The target is RNA polymerase sigma-70 factor, a bacterial protein that directs transcription to promoters, and the sequence here may be just one domain. The site is a largely helical surface where leucines and aromatic side chains lie among lysines and arginines.

Target sequence: MKINLSDEELLLRLQQGDIQAYNEIFNRYWKKLYGIAYNRLRTKEASEDVVQDILVSLWTRREELKVVNLSYYLGTSIRYAVFRQLNKLHEKIQVDTKILQADTSLSEPEEFQLMDYHILKQYLNKEVNKLPEKCQIVFKYSRDQHLSNKKIAEIMNLSEKTVEAHITKALKHLKVALKGFFLLILPFLYS

The starting design is a 65-residue minibinder with three helices: MSEEEKKEKEIINEKIDEVKYLIEEGGPENLEEAAKIISDLLRRLSVYPFPEERDEFIDAILKLP

Here is the predicted structure of the unmutated complex.
Amino acid sequence: MKINLSDEELLLRLQQGDIQAYNEIFNRYWKKLYGIAYNRLRTKEASEDVVQDILVSLWTRREELKVVNLSYYLGTSIRYAVFRQLNKLHEKIQVDTKILQADTSLSEPEEFQLMDYHILKQYLNKEVNKLPEKCQIVFKYSRDQHLSNKKIAEIMNLSEKTVEAHITKALKHLKVALKGFFLLILPFLYS
Amino acid sequence: MSEEEKKEKEIINEKIDEVKYLIEEGGPENLEEAAKIISDLLRRLSVYPFPEERDEFIDAILKLP
């Protein structure tokens, strides 16, 4: 390839549909992105698939993307895609079909940000399901319906102190789960 | 260090302080809000350019209650 353009110039041309600019971006970044993916996935096929999906998405969404820094965009995209691949594999052991309903548009930065919270929210909901049954019910009344402890106590025929204990137990569990999620993501911050 | 990088450091520190406040106040709604902020922190840290400062932020987050 004989083009010696900056990433910024390549992005401008890409947005205009210049296939040669796309090919230069592909050639410039393929090996780096593959190395990042392989360091964590350790599987040639999965790593190639993730990198290909990101680069194909860059082309197909070239007019929509508001990319300021190409290297940051691609780096963020590959780390997120790797995280999803590993998180999906981890949840497969526990037999969970809810991920099949998730939005798969992973290459957009704005969707990437929204999916990070959606993934964490799904993770925390699964951790709620590990709580004892009454604890789950009390917590869901408080979180989802915004009921006071007094009202929950009336509905469930429990004392307010018992309701408080259930909420405290649930919050303690979920705080640990939240910290665990952060620890799960830490390896992906180090590439 | 650019002005954008100084602002990003301030934003990250403010978000860490906000998470601390929400966790200490407690309750299901505050926990949900803390989770949203933690998701945003993870995104910002994944692209943070200075490894030593990133590690300091990670340590601060891990020390939260």

Every structure and every effect on binding described here is computed, not measured. All mutations are made in the binder, each round starting from the best design so far.

Round 1 combines P to S at position 28 with K to E at position 36. In helix 2, the proline rests against target F139 and R143, and the lysine against target Y117. Against the best design so far, the pair likely loses heavily on binding. No reliable bound arrangement emerges, so contacts cannot say which mutation is responsible, and both are dropped.

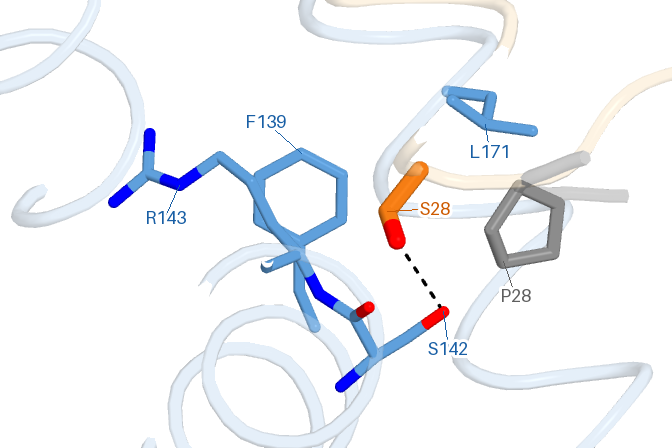
P to S at position 28, with the old side chain gray, the new one orange, and target F139, S142, R143 and L171 blue. The close-ups each come from a single predicted structure, whose polar contacts are dashed; only those that persist from model to model count as bonds in the text.

Round 2 tries P to V at position 28, replacing the same proline beside target F139 and R143. The way I see it, this is a predicted loss for binding. The binder sits differently, with valine touching target R143 and L171 but not F139. The rigid proline may help seat this version of the binder, and it stays.

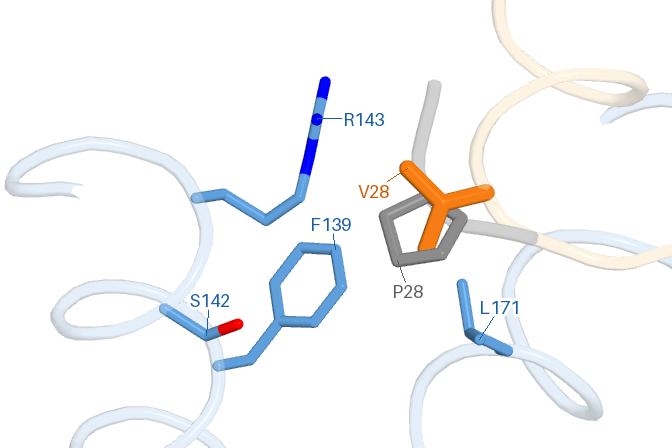
P to V at position 28, with target F139, S142, R143 and L171.

Round 3 pairs E to Q at position 32 with L to Q at position 62. The glutamate only grazes target Y117, K121 and R143. The leucine, in helix 3, lies against target F182 and L183, and its backbone hydrogen-bonds to target K179. In this variant, the predicted interaction with the target is preserved. The binder shifts, and its Q32 hydrogen-bonds to target R143, while its Q62 keeps the backbone bond but loses the hydrophobic contacts. Gains and losses may cancel, and neither mutation is kept.

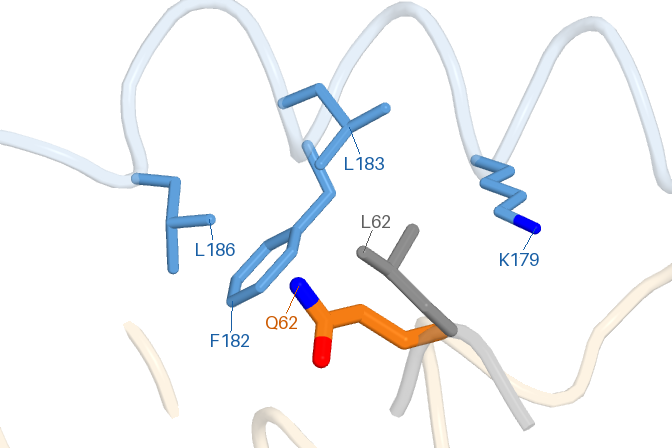
L to Q at position 62, with target K179, F182, L183 and L186.

Round 4 makes L to F at position 31 and I to M at position 58. The leucine touches target L171 and L174, and the isoleucine sits among target F182, L186, L189 and Y190. Against the best design so far, the pair likely loses on binding. The binder's placement is too uncertain to explain why, and the starting design stands.

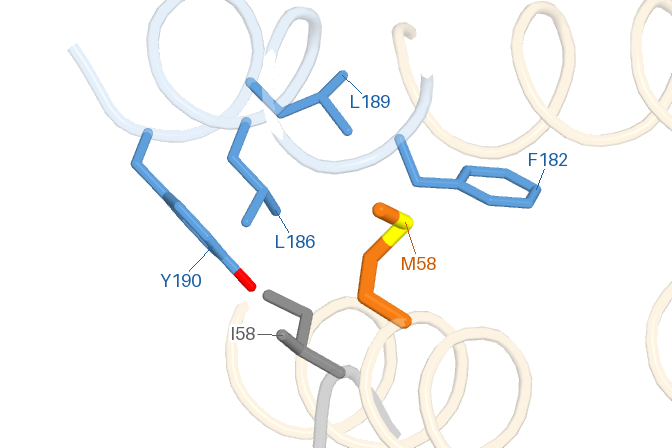
I to M at position 58, with target F182, L186, L189 and Y190.

Round 5 tries L to I at position 42, where helix 2 meets target F181, F182 and I185. As I read the prediction, this is a gain for binding. Isoleucine keeps the same partners while the binder shifts. It branches closer to the backbone than leucine, which may suit this hydrophobic patch, though the contacts alone do not explain the gain. The mutation is carried forward.

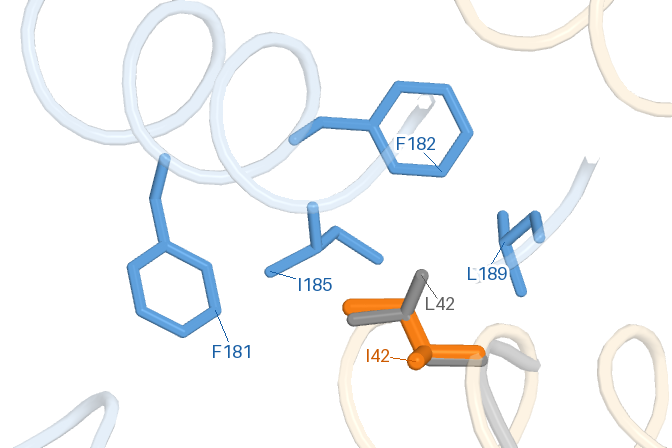
L to I at position 42, with the old binder overlaid on the new pose beside target F181, F182 and I185.

Round 6 combines L to F at position 31 with I to V at position 38. The leucine contacts target L171 and L174, and the isoleucine target L178. In this variant, the modelled interaction is strengthened. The ring keeps the leucine's partners and adds target L124, K175 and L178, while valine still touches L178. The binder shifts, its S39 gaining a hydrogen bond to the backbone of target Y117 and its A35 easing away from target L120. The smaller valine may make room for the ring, but neither mutation is tested alone. Both are kept.

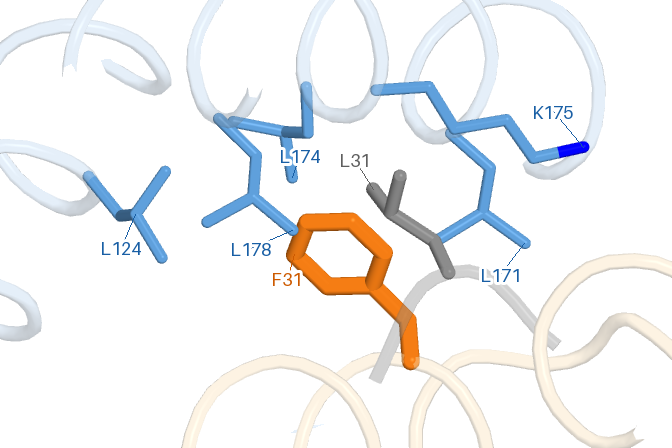
L to F at position 31, with target L124, L171, L174, K175 and L178.

Round 7 makes E to D at position 5, a helix 1 residue with no lasting target contact. Against the best design so far, it likely ties on binding. Aspartate finds no steady partner either, so shortening the side chain while keeping its charge probably changes little. The glutamate stays.

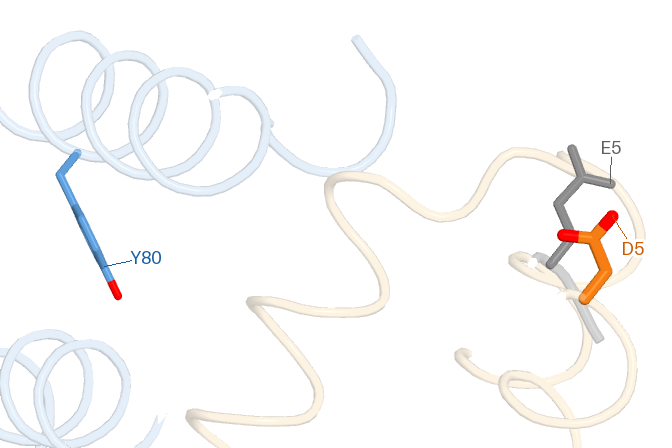
E to D at position 5, with target Y80.

Round 8 tries A to N at position 35, where alanine lightly brushes target Y117, L120, L124 and L178. The way I see it, this is a large predicted loss for binding. There is no dependable model of the complex, but a larger, polar side chain plausibly fits badly in this mostly hydrophobic space. A residue that makes little contact can still matter by being small, and alanine stays.

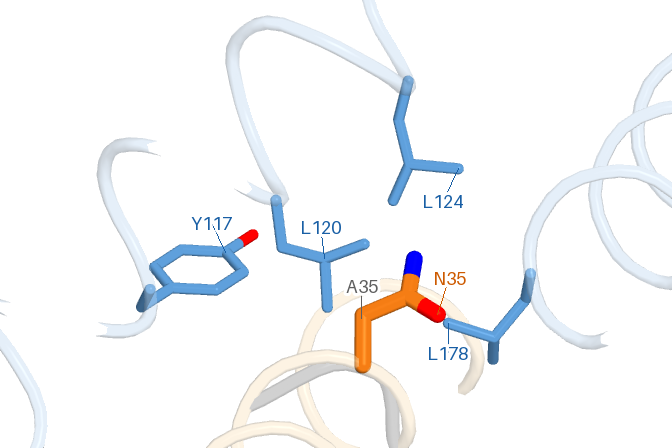
A to N at position 35, with the variant overlaid on the earlier pose beside target Y117, L120, L124 and L178.

Round 9 makes I to V at position 23, where helix 1 leans on target K175. In the valine variant, the computed interaction is preserved. Valine still reaches that lysine, suggesting that isoleucine's extra carbon is dispensable. New contacts from binder E4 to target F83, and from binder S46 to target N39 and R79, bring no clear benefit. The mutation is set aside.

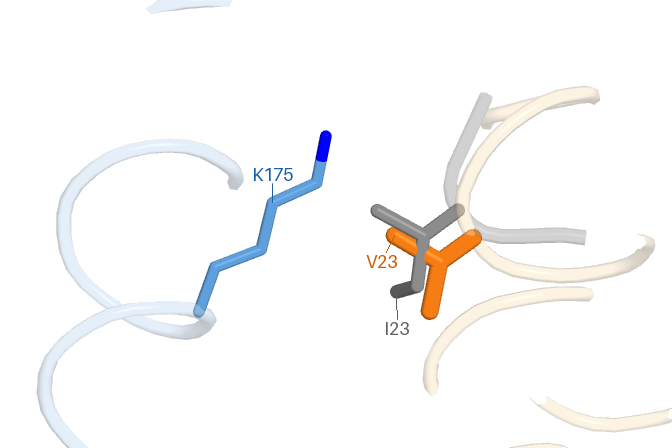
I to V at position 23, with target K175.

Round 10 returns to P to V at position 28, with the proline now touching target F139 and I167. Against the best design so far, it likely wins on binding. Valine holds both partners and adds target S142, R143 and L171, and it is kept. The same mutation fares worse in round 2, so the intervening changes at positions 31, 38 and 42 have probably reseated helix 2 in a way that suits valine.

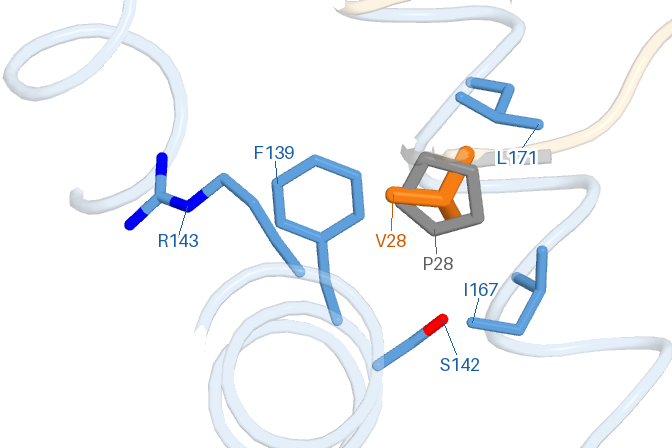
P to V at position 28, with target F139, S142, R143, I167 and L171.

Round 11 tries L to V at position 64, whose backbone hydrogen-bonds to target K179. To my eye, this is a non-event for predicted binding. Valine makes no persistent contact, and binder V47 loses touch with target L86, so these interactions seem to contribute little. The leucine stays.

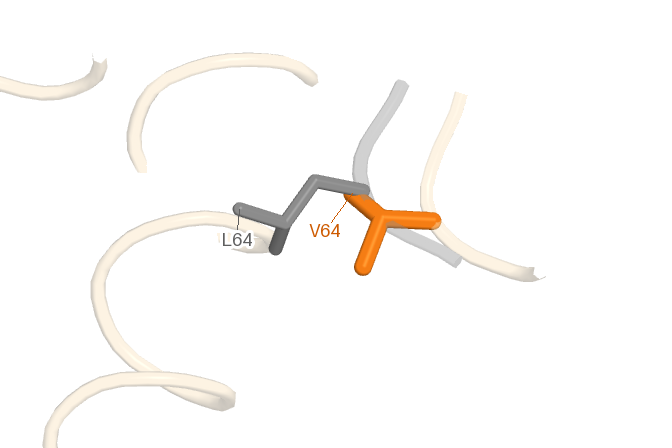
L to V at position 64, with no target residue close enough to draw.

Round 12 makes S to N at position 46, where the backbone of helix 2 hydrogen-bonds to target R40. In the asparagine variant, the modelled interaction is greatly weakened. That bond disappears, and asparagine merely skims target Y190. As the binder shifts, its E8, I23 and V38 lose their respective contacts with target F83, K175 and L178. The larger side chain may unsettle the whole fit, and serine is retained.

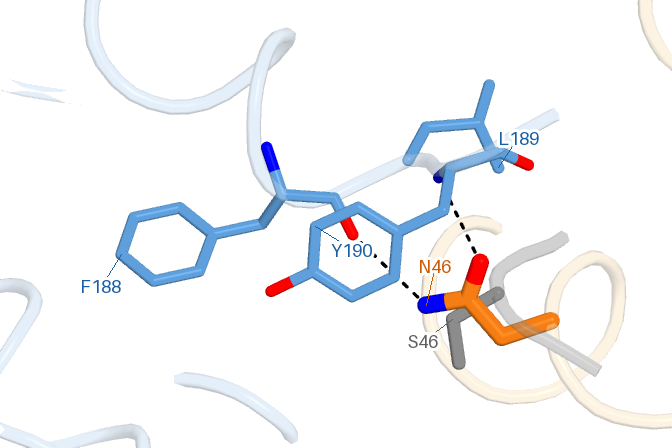
S to N at position 46, with the old binder overlaid on the new pose beside target F188, L189 and Y190.

Round 13 tries P to L at position 65, the binder's C-terminal residue, which scarcely reaches target K179. Against the best design so far, it likely wins on binding. Leucine settles against target L178 and K179. This added nonpolar contact apparently outweighs losing the contact of binder L45 with target L189 and the backbone bond from binder L64 to target K179. The mutation is carried forward.

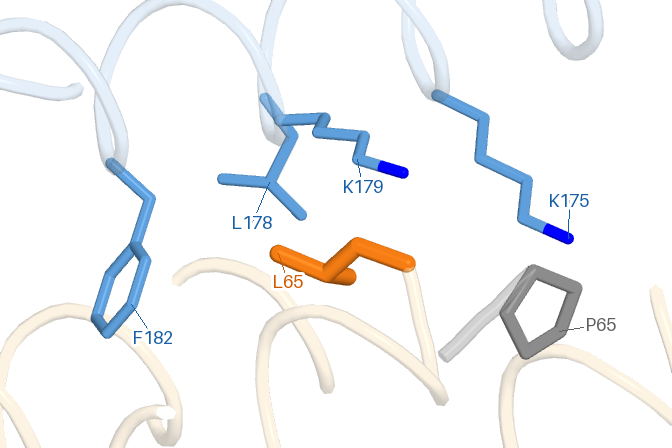
P to L at position 65, with target K175, L178, K179 and F182.

Round 14 makes I to F at position 58, among target F182, L186, L189 and Y190. The way I see it, this is an expected loss for binding. The ring keeps the other partners but loses target Y190, and binder S46 loses its bond to target R40. Phenylalanine may be too bulky to sit here without disturbing other contacts, so isoleucine stays.

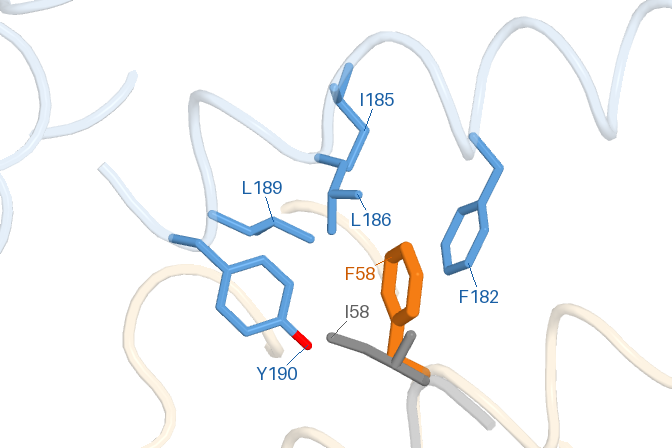
I to F at position 58, with the old binder overlaid on the new pose beside target F182, L186, L189 and Y190.

Round 15 combines F to K at position 31 with A to K at position 35. The ring lies among target L124, L171, L174, K175 and L178, while alanine grazes target Y117, L120 and L124. In this variant, the predicted interaction is severely weakened. The binder docks differently, its K31 without a steady partner and its K35 against target Y117. Burying charges among leucines is probably costly, though the two effects cannot be separated. Both mutations are dropped.

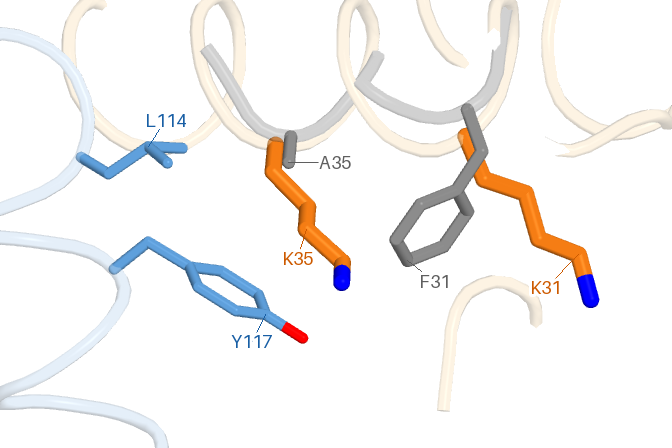
F to K at position 31 and A to K at position 35, with the old binder overlaid on the new pose beside target L114 and Y117.

Round 16 tries L to R at position 65, where leucine rests on target L178 and K179. Against the best design so far, it likely loses heavily on binding. Arginine only brushes target K175, and the returning bond from binder L64 to target K179 does not compensate. Lost hydrophobic contact and a positive charge near the target's lysines are plausible causes. Leucine stays.

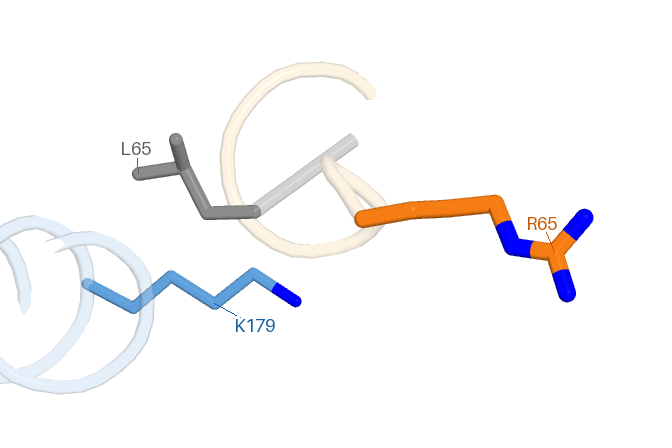
L to R at position 65, with the old binder overlaid on the new pose beside target K179.

The best design overall comes from round 13. It carries P to V at position 28, L to F at position 31, I to V at position 38, L to I at position 42 and P to L at position 65. It is predicted to bind far better than the start, with a confidently modelled interface.

Final sequence: MSEEEKKEKEIINEKIDEVKYLIEEGGVENFEEAAKIVSDLIRRLSVYPFPEERDEFIDAILKLL

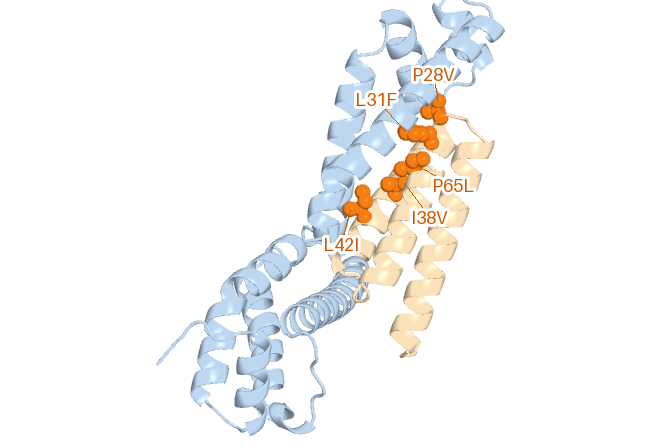
The final complex, with the target pale blue, the binder pale orange, and side chains that differ from the start as orange spheres.

For this target, the predictions favor a hydrophobic binder face with carefully matched shapes. On helix 2, that means F31 among the target's leucines together with V38, I42 against target F181, F182 and I185, and, once those are present, V28 beside target F139. Further along, they favor binder I58 against the target patch from F182 to Y190, and binder L65 against target L178 and K179.

The predictions also favor small side chains at binder positions 35 and 46, while tolerating conservative changes at 5, 23 and 64. They argue against asparagine at 35 or 46, phenylalanine at 58, lysines at 31 and 35 together, and arginine at 65.